# Mutating a minibinder against a Pseudomonas toxin

The target is the toxin component of a Pseudomonas toxin-antitoxin system.

Target sequence: MVNTTSKPRYDLRSMQRAAKEARGLTITPRARQDAENLGYDLPGIRSLVARLEPSDFDHVWILKDDRGRVKLDIEGKEIAMDVYSPWIEAPNGDRCRIYLKMKLTHNTFAITSIQSFHQKRK

Starting binder sequence: GKYRITLLPPASEKRARAARKILREAGIKPEDYTVSIKDGKLVVIAYGDPDAVIETIFLYFNVADIEEISDDEQ

In silico complex, binder last:
């Protein structure tokens, strides 16, 4: 359900601004490897994030247990990420939609954290 | 490979214990990671098959940095 009840949890413009900064992007080694398999280096990943549009938003991913119950972090908050699925022409030549799962965190400065960056299954 | 995962503040023994609890509940063996507070930052070292540690920490905590490190490095 992506209509009126599905909105991004994180501000896209803020995630894009953070991802331009050297210390404003973190990515798991698995997601980094998956991006590299598509031909993206780190500057390429930052550029892809910078080019995202609101229409690329797919859904909010929420961590749940085996019974479908929401799991909470140590502060009692939902663990949520936004999934974007842009249609891309990857540097390796593949034309595909990707599954880009990320969140925005704040402390002293904003950080965009990428957990997934792989070809989306059809 | 071996990875150092640095978490965003605050760093506290309460948060360190929470990290250890979450990793245990995820089924990860204690010998596959360390959790410590270093220079006011919560640091997790992931050994062996580090993907499970990394994926779990990324979900539950705010990660400031992740770096592959050599066997001689902490």
């Amino acid at each position: 359900m992506v209509n009126t009840t599905s909105k991004p949890r994180y501000d896209l413009r803020s995630m894009q601004r953070a991802a331009k900064e050297a210390r404003g992007l973190t990515i798991t080694p698995r997601a980094r490897q998956d991006a590299e398999n598509l031909g993206y280096d780190l500057p390429g990943i930052r550029s892809l994030v910078a080019r995202l549009e609101p229409s690329d938003f797919d859904h909010v991913w929420i961590l749940k247990d085996d019974r479908g119950r929401v799991k909470l972090d140590i502060e009692g908050k939902e663990i949520a990420m936004d999934v974007y699925s842009p249609w891309i022409e990857a540097p390796n030549g593949d034309r595909c939609r990707i599954y880009l799962k990320m969140k925005l965190t704040h402390n002293t400065f904003a950080i965009t954290s990428i957990q997934s960056f792989h070809q989306k299954r059809k | 490979g071996k990875y150092r995962i640095t978490l965003l503040p605050p760093a506290s023994e309460k948060r360190a214990r929470a990290a250890r609890k979450i990793l245990r509940e995820a089924g990860i063996k204690p010998e596959d990671y360390t959790v410590s507070i270093k220079d006011g930052k919560l640091v997790v070292i992931a050994y062996g098959d580090p993907d499970a540690v990394i994926e779990t920490i990324f979900l539950y905590f705010n990660v400031a940095d992740i770096e592959e490190i050599s066997d001689d490095e902490q």

Every structure and outcome here is a computed prediction, not a laboratory measurement.

## D51N and Y60R

The candidate carrying D51N and Y60R shows a loss of predicted affinity. In the binder's second helix, N51 gives up the salt bridge to target R30. R60 still lies against target L63 and I79 and bonds to the L72 backbone, but brings a positive charge near K71. Either charge change could be responsible. The starting design remains the template, the best design so far, on which the next candidate is built.

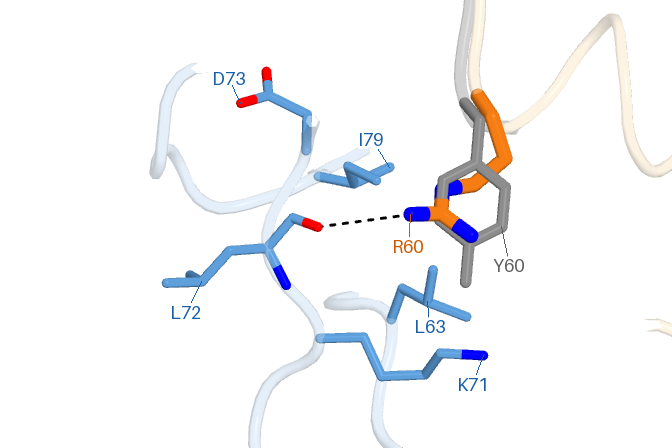
Y60R beside target L63, K71, L72 and I79, with the old side chain gray, the new one orange and target residues blue. In every panel, a dashed line is a polar contact in that particular model; only those that persist from model to model count as bonds in the text.

## R15Y and E55N

Computed against the template, R15Y with E55N is flat for binding. In the first helix, Y15 keeps contact with target I74 and replaces a salt bridge to E75 with a hydrogen bond. In the second, the shorter N55 loses its hydrogen bonds to target Q115, which therefore seem dispensable. Neither mutation is kept.

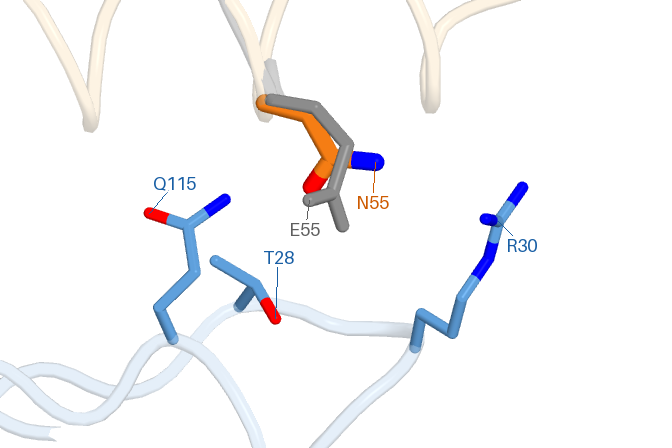
E55N near target T28, R30 and Q115.

## E55D and V63L

Following E55D and V63L, the binder is predicted to bind about as strongly as before. D55 retains a backbone hydrogen bond with target Q115 and pairs its charge with R30, perhaps offsetting the other Q115 bond it loses. Binder loop position 63 stays peripheral, and the template stands.

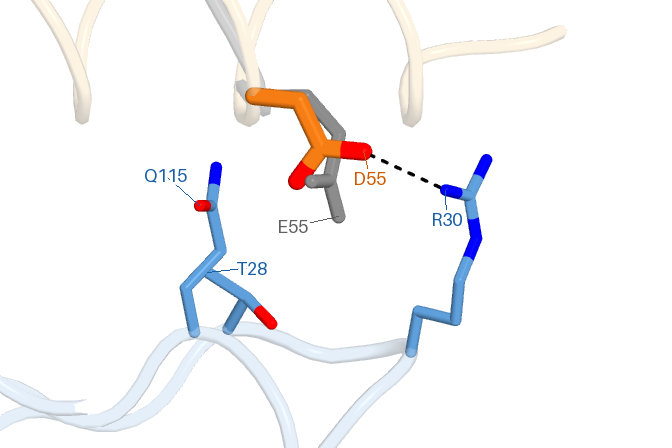
E55D with target T28, R30 and Q115.

## R15F and D65E

Should R15F and D65E be adopted, the target is expected to be held about equally tightly. F15 rests on target I74 with no salt bridge to E75, suggesting that this charge pair adds little. Binder position 65 only grazes target T26 with either acid. Both mutations are set aside.

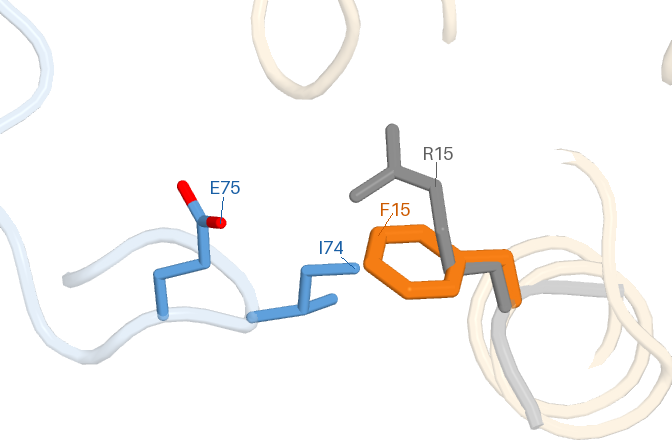
R15F beside target I74 and E75.

## I28L and D65E

The modelled effect of I28L with D65E is neutral for binding. Binder position 28 sits in a loop without lasting target contact, and E65 again stays at the fringe. The template is unchanged.

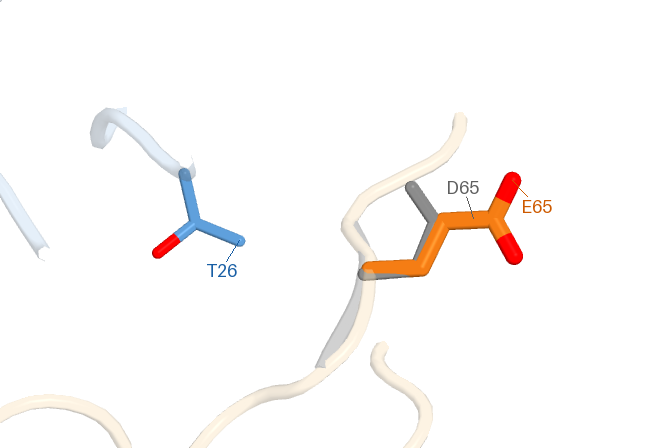
D65E near target T26.

## A18Y and I22V

With A18Y and I22V, predicted binding moves in neither direction. In the first helix, the larger Y18 reaches target D73 and bonds to the I74 backbone, while V22 loses a faint contact with I74. The added contacts bring no net benefit, so neither mutation is retained.

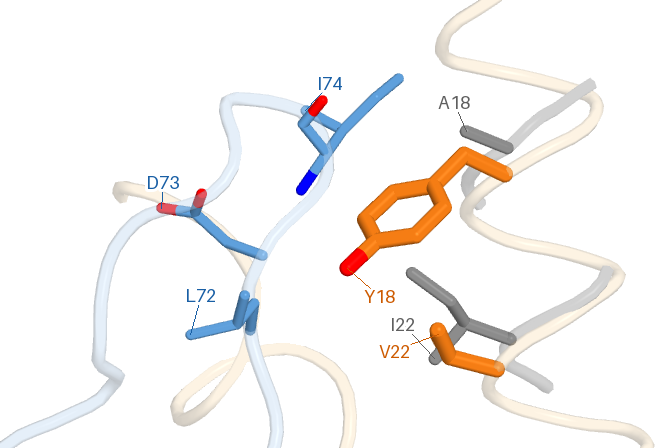
A18Y and I22V with target L72, D73 and I74.

## L8Y and F58S

The L8Y and F58S candidate loses predicted affinity. Binder loop residue Y8 adds contact with target F109, but serine at 58, in the second helix, cannot cover target T26, I27 and T28 as the phenyl ring does. Losing that packing is the likelier cause, though the pair is not separated. The template stays.

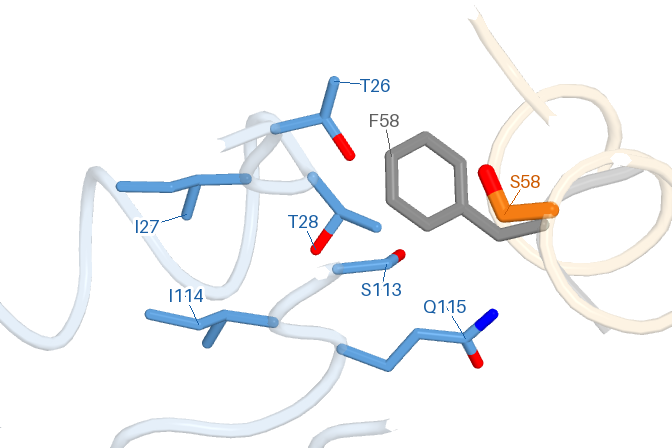
F58S beside target T26, I27, T28 and Q115.

## R15Y and N62D

Computed against the template, R15Y with N62D is positive for binding. Y15 again hydrogen-bonds to target E75. Binder loop residue D62 stays against target T105 and gains a bond to the H106 backbone, a natural role for a carboxylate. Binder L8 also reaches T105. R15Y gave no gain alongside E55N, which hints at N62D or the combination, but neither is tested alone. Both enter the template.

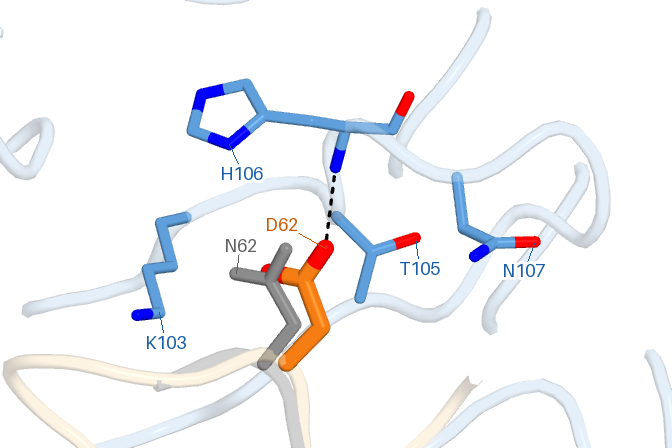
N62D with target K103, T105, H106 and N107.

## F58Q and Y60L

Following F58Q and Y60L, the binder is predicted to bind far more weakly. Q58 hydrogen-bonds to target Q115 but abandons T26, I27, T28 and S113. L60 keeps target I79 and trades L63 for D73, while binder Y15 loses its hold on I74 and E75. New polar bonds apparently cannot make up for two aromatic rings. The candidate is dropped.

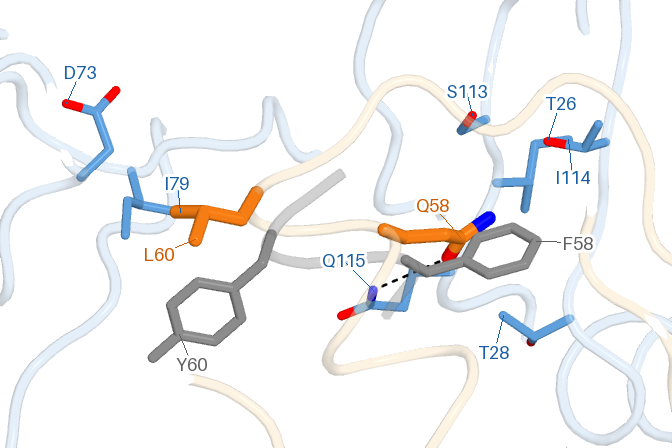
F58Q and Y60L among target T26, T28, D73, I79 and Q115.

## E55Q and Y60F

Should E55Q and Y60F be adopted, the modelled grip on the target is about as tight as before. Q55 hydrogen-bonds to target Q115, and F60 preserves the packing against L63 and I79. Neither the charge at 55 nor the hydroxyl at 60 appears essential. The template is retained.

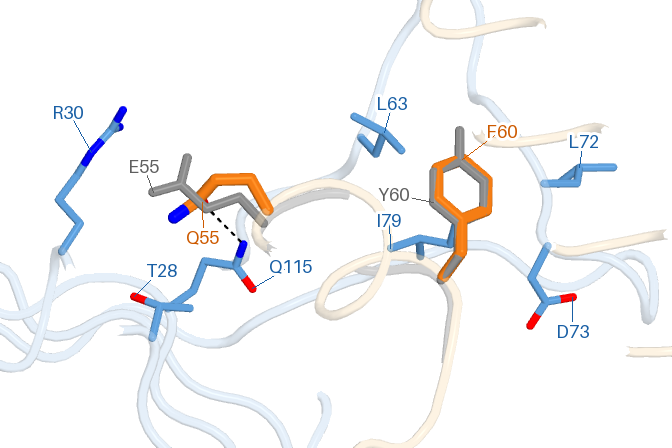
Y60F and E55Q with target L63, I79 and Q115.

## A26N and F61V

The predicted effect of A26N with F61V is favorable for binding. N26, in the first helix, only skims target K71. Binder loop position 61 exchanges a backbone bond with target K103 for packing against I74. Binder I22 now meets I74 too, and binder Y60 forms a backbone-to-backbone hydrogen bond with it. The smaller valine may let this target loop settle closer, although its contribution is not isolated. Both mutations join the template.

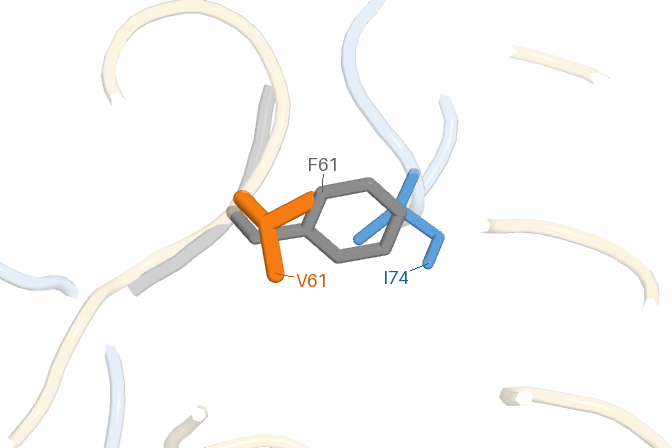
F61V beside target I74.

## E55T and D65L

For E55T with D65L, computed binding trends neither up nor down. The short T55 loses hydrogen bonds to target T28 and Q115, while L65, on the fourth strand, hardly reaches T26. Polar contacts at binder position 55 again look expendable. Neither mutation goes forward.

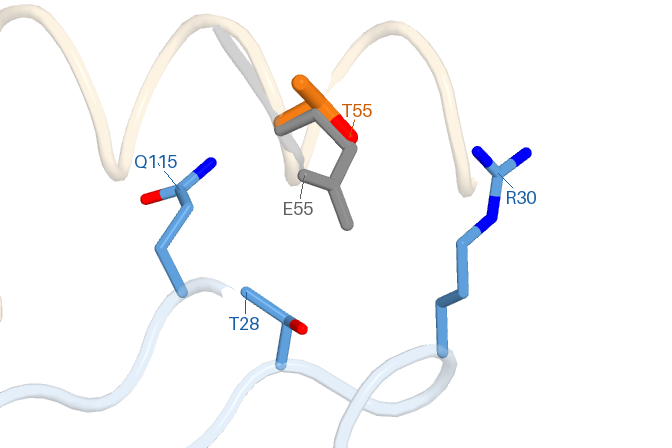
E55T near target T28, R30 and Q115.

## Y60F and D62A

The Y60F and D62A candidate roughly matches the template in predicted affinity. F60 keeps the tyrosine's packing and its backbone bond with target I74. A62 still touches target T105 but loses the bonds to H106 and N107, which cautions against crediting the earlier gain to D62's hydrogen bonding alone. The template stands.

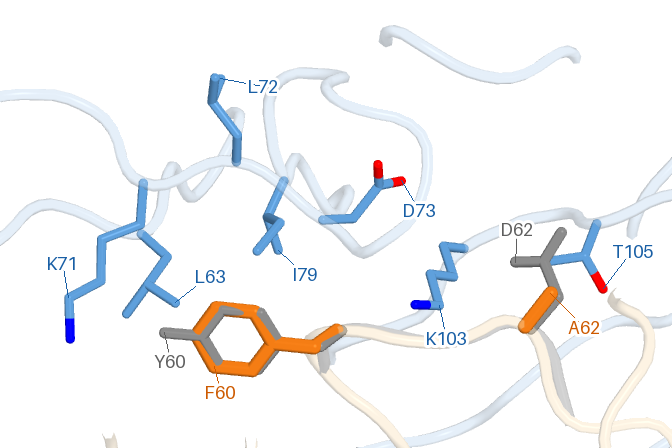
Y60F and D62A with target L63, L72, I79 and T105.

## Y15F and A18G

Compared with the template, Y15F with A18G computes as flat for binding. F15 lies against target I74 and E75 without the hydrogen bond, and G18 nearly loses I74. These small first-helix contacts seem to matter little. Neither mutation is kept.

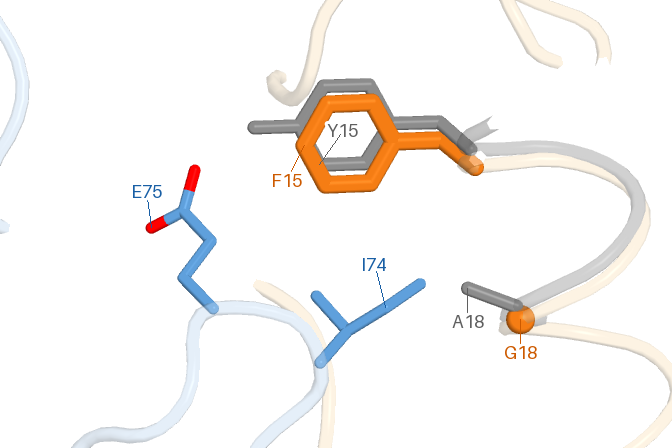
Y15F and A18G beside target I74 and E75.

## L59D and D62N

Following L59D and D62N, the binder is expected to bind more weakly. In the second helix, D59 hydrogen-bonds to target Q115 but forfeits leucine's packing against W61 and M81. N62 swaps its bonds to target H106 and N107 for one to K103. Since alanine is tolerated at 62, placing a charge by that hydrophobic patch is the more plausible cost. The candidate is discarded.

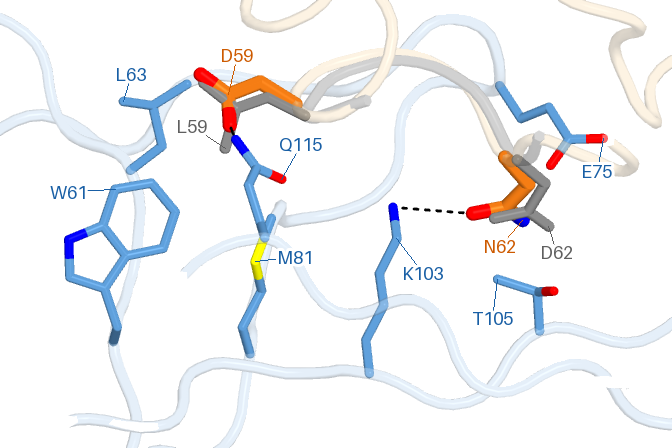
L59D and D62N among target W61, M81, K103, T105 and Q115.

## F58Y and V63D

Should F58Y and V63D be adopted, the target is predicted to be held far more weakly. Y58 loses contact with target I27, and D63 meets N107. Elsewhere, binder Y3 leaves target P29, and binder D51 loses its salt bridge to R30. The extra hydroxyl or the new charge may shift the binder, but their effects cannot be separated. The template stays.

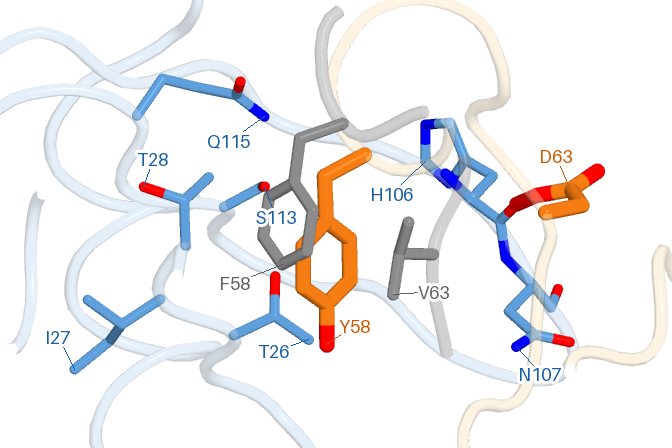
F58Y and V63D with target T26, I27, T28 and N107.

## I22L and I54R

The modelled effect of I22L with I54R is unfavorable for binding. L22 no longer reaches target I74. In the second helix, R54 keeps target P29 but loses T28, and binder D51's salt bridge to R30 disappears. Either isoleucine may supply a fit that its replacement lacks. Neither mutation is adopted.

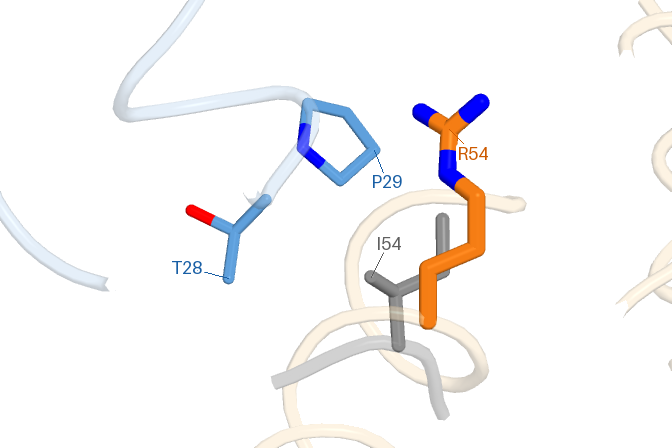
I54R beside target T28 and P29.

## The final design: R15Y, A26N, F61V and N62D

The best design carries these four mutations. It is predicted to bind far better than the start, and its interface is modelled with confidence.

Final binder sequence: GKYRITLLPPASEKYARAARKILRENGIKPEDYTVSIKDGKLVVIAYGDPDAVIETIFLYVDVADIEEISDDEQ

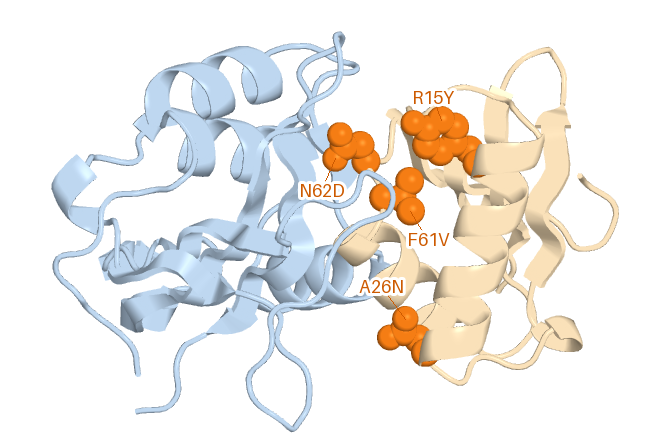
The final complex, with the target pale blue, the binder pale orange and side chains that differ from the start as orange spheres.

## What this target wants

The predictions favor a hydrophobic face on the binder's second helix: I54 against target T28 and P29, F58 across T26 to T28, L59 against W61 and M81, and tyrosine or phenylalanine at 60 against L63, L72 and I79. Beside this face, an acidic binder residue at 51 complements target R30.

They also favor enclosing target I74 with binder I22, V61 and a ring at 15. Binder position 62 rests on target T105 and accepts aspartate or alanine, while 55 and 65 tolerate varied side chains.

Because mutations come in pairs, individual roles remain inferences. Still, the predictions argue against a more polar side chain at binder position 58, or a charge at 54, 59 or 60: every candidate with such a change is expected to bind more weakly.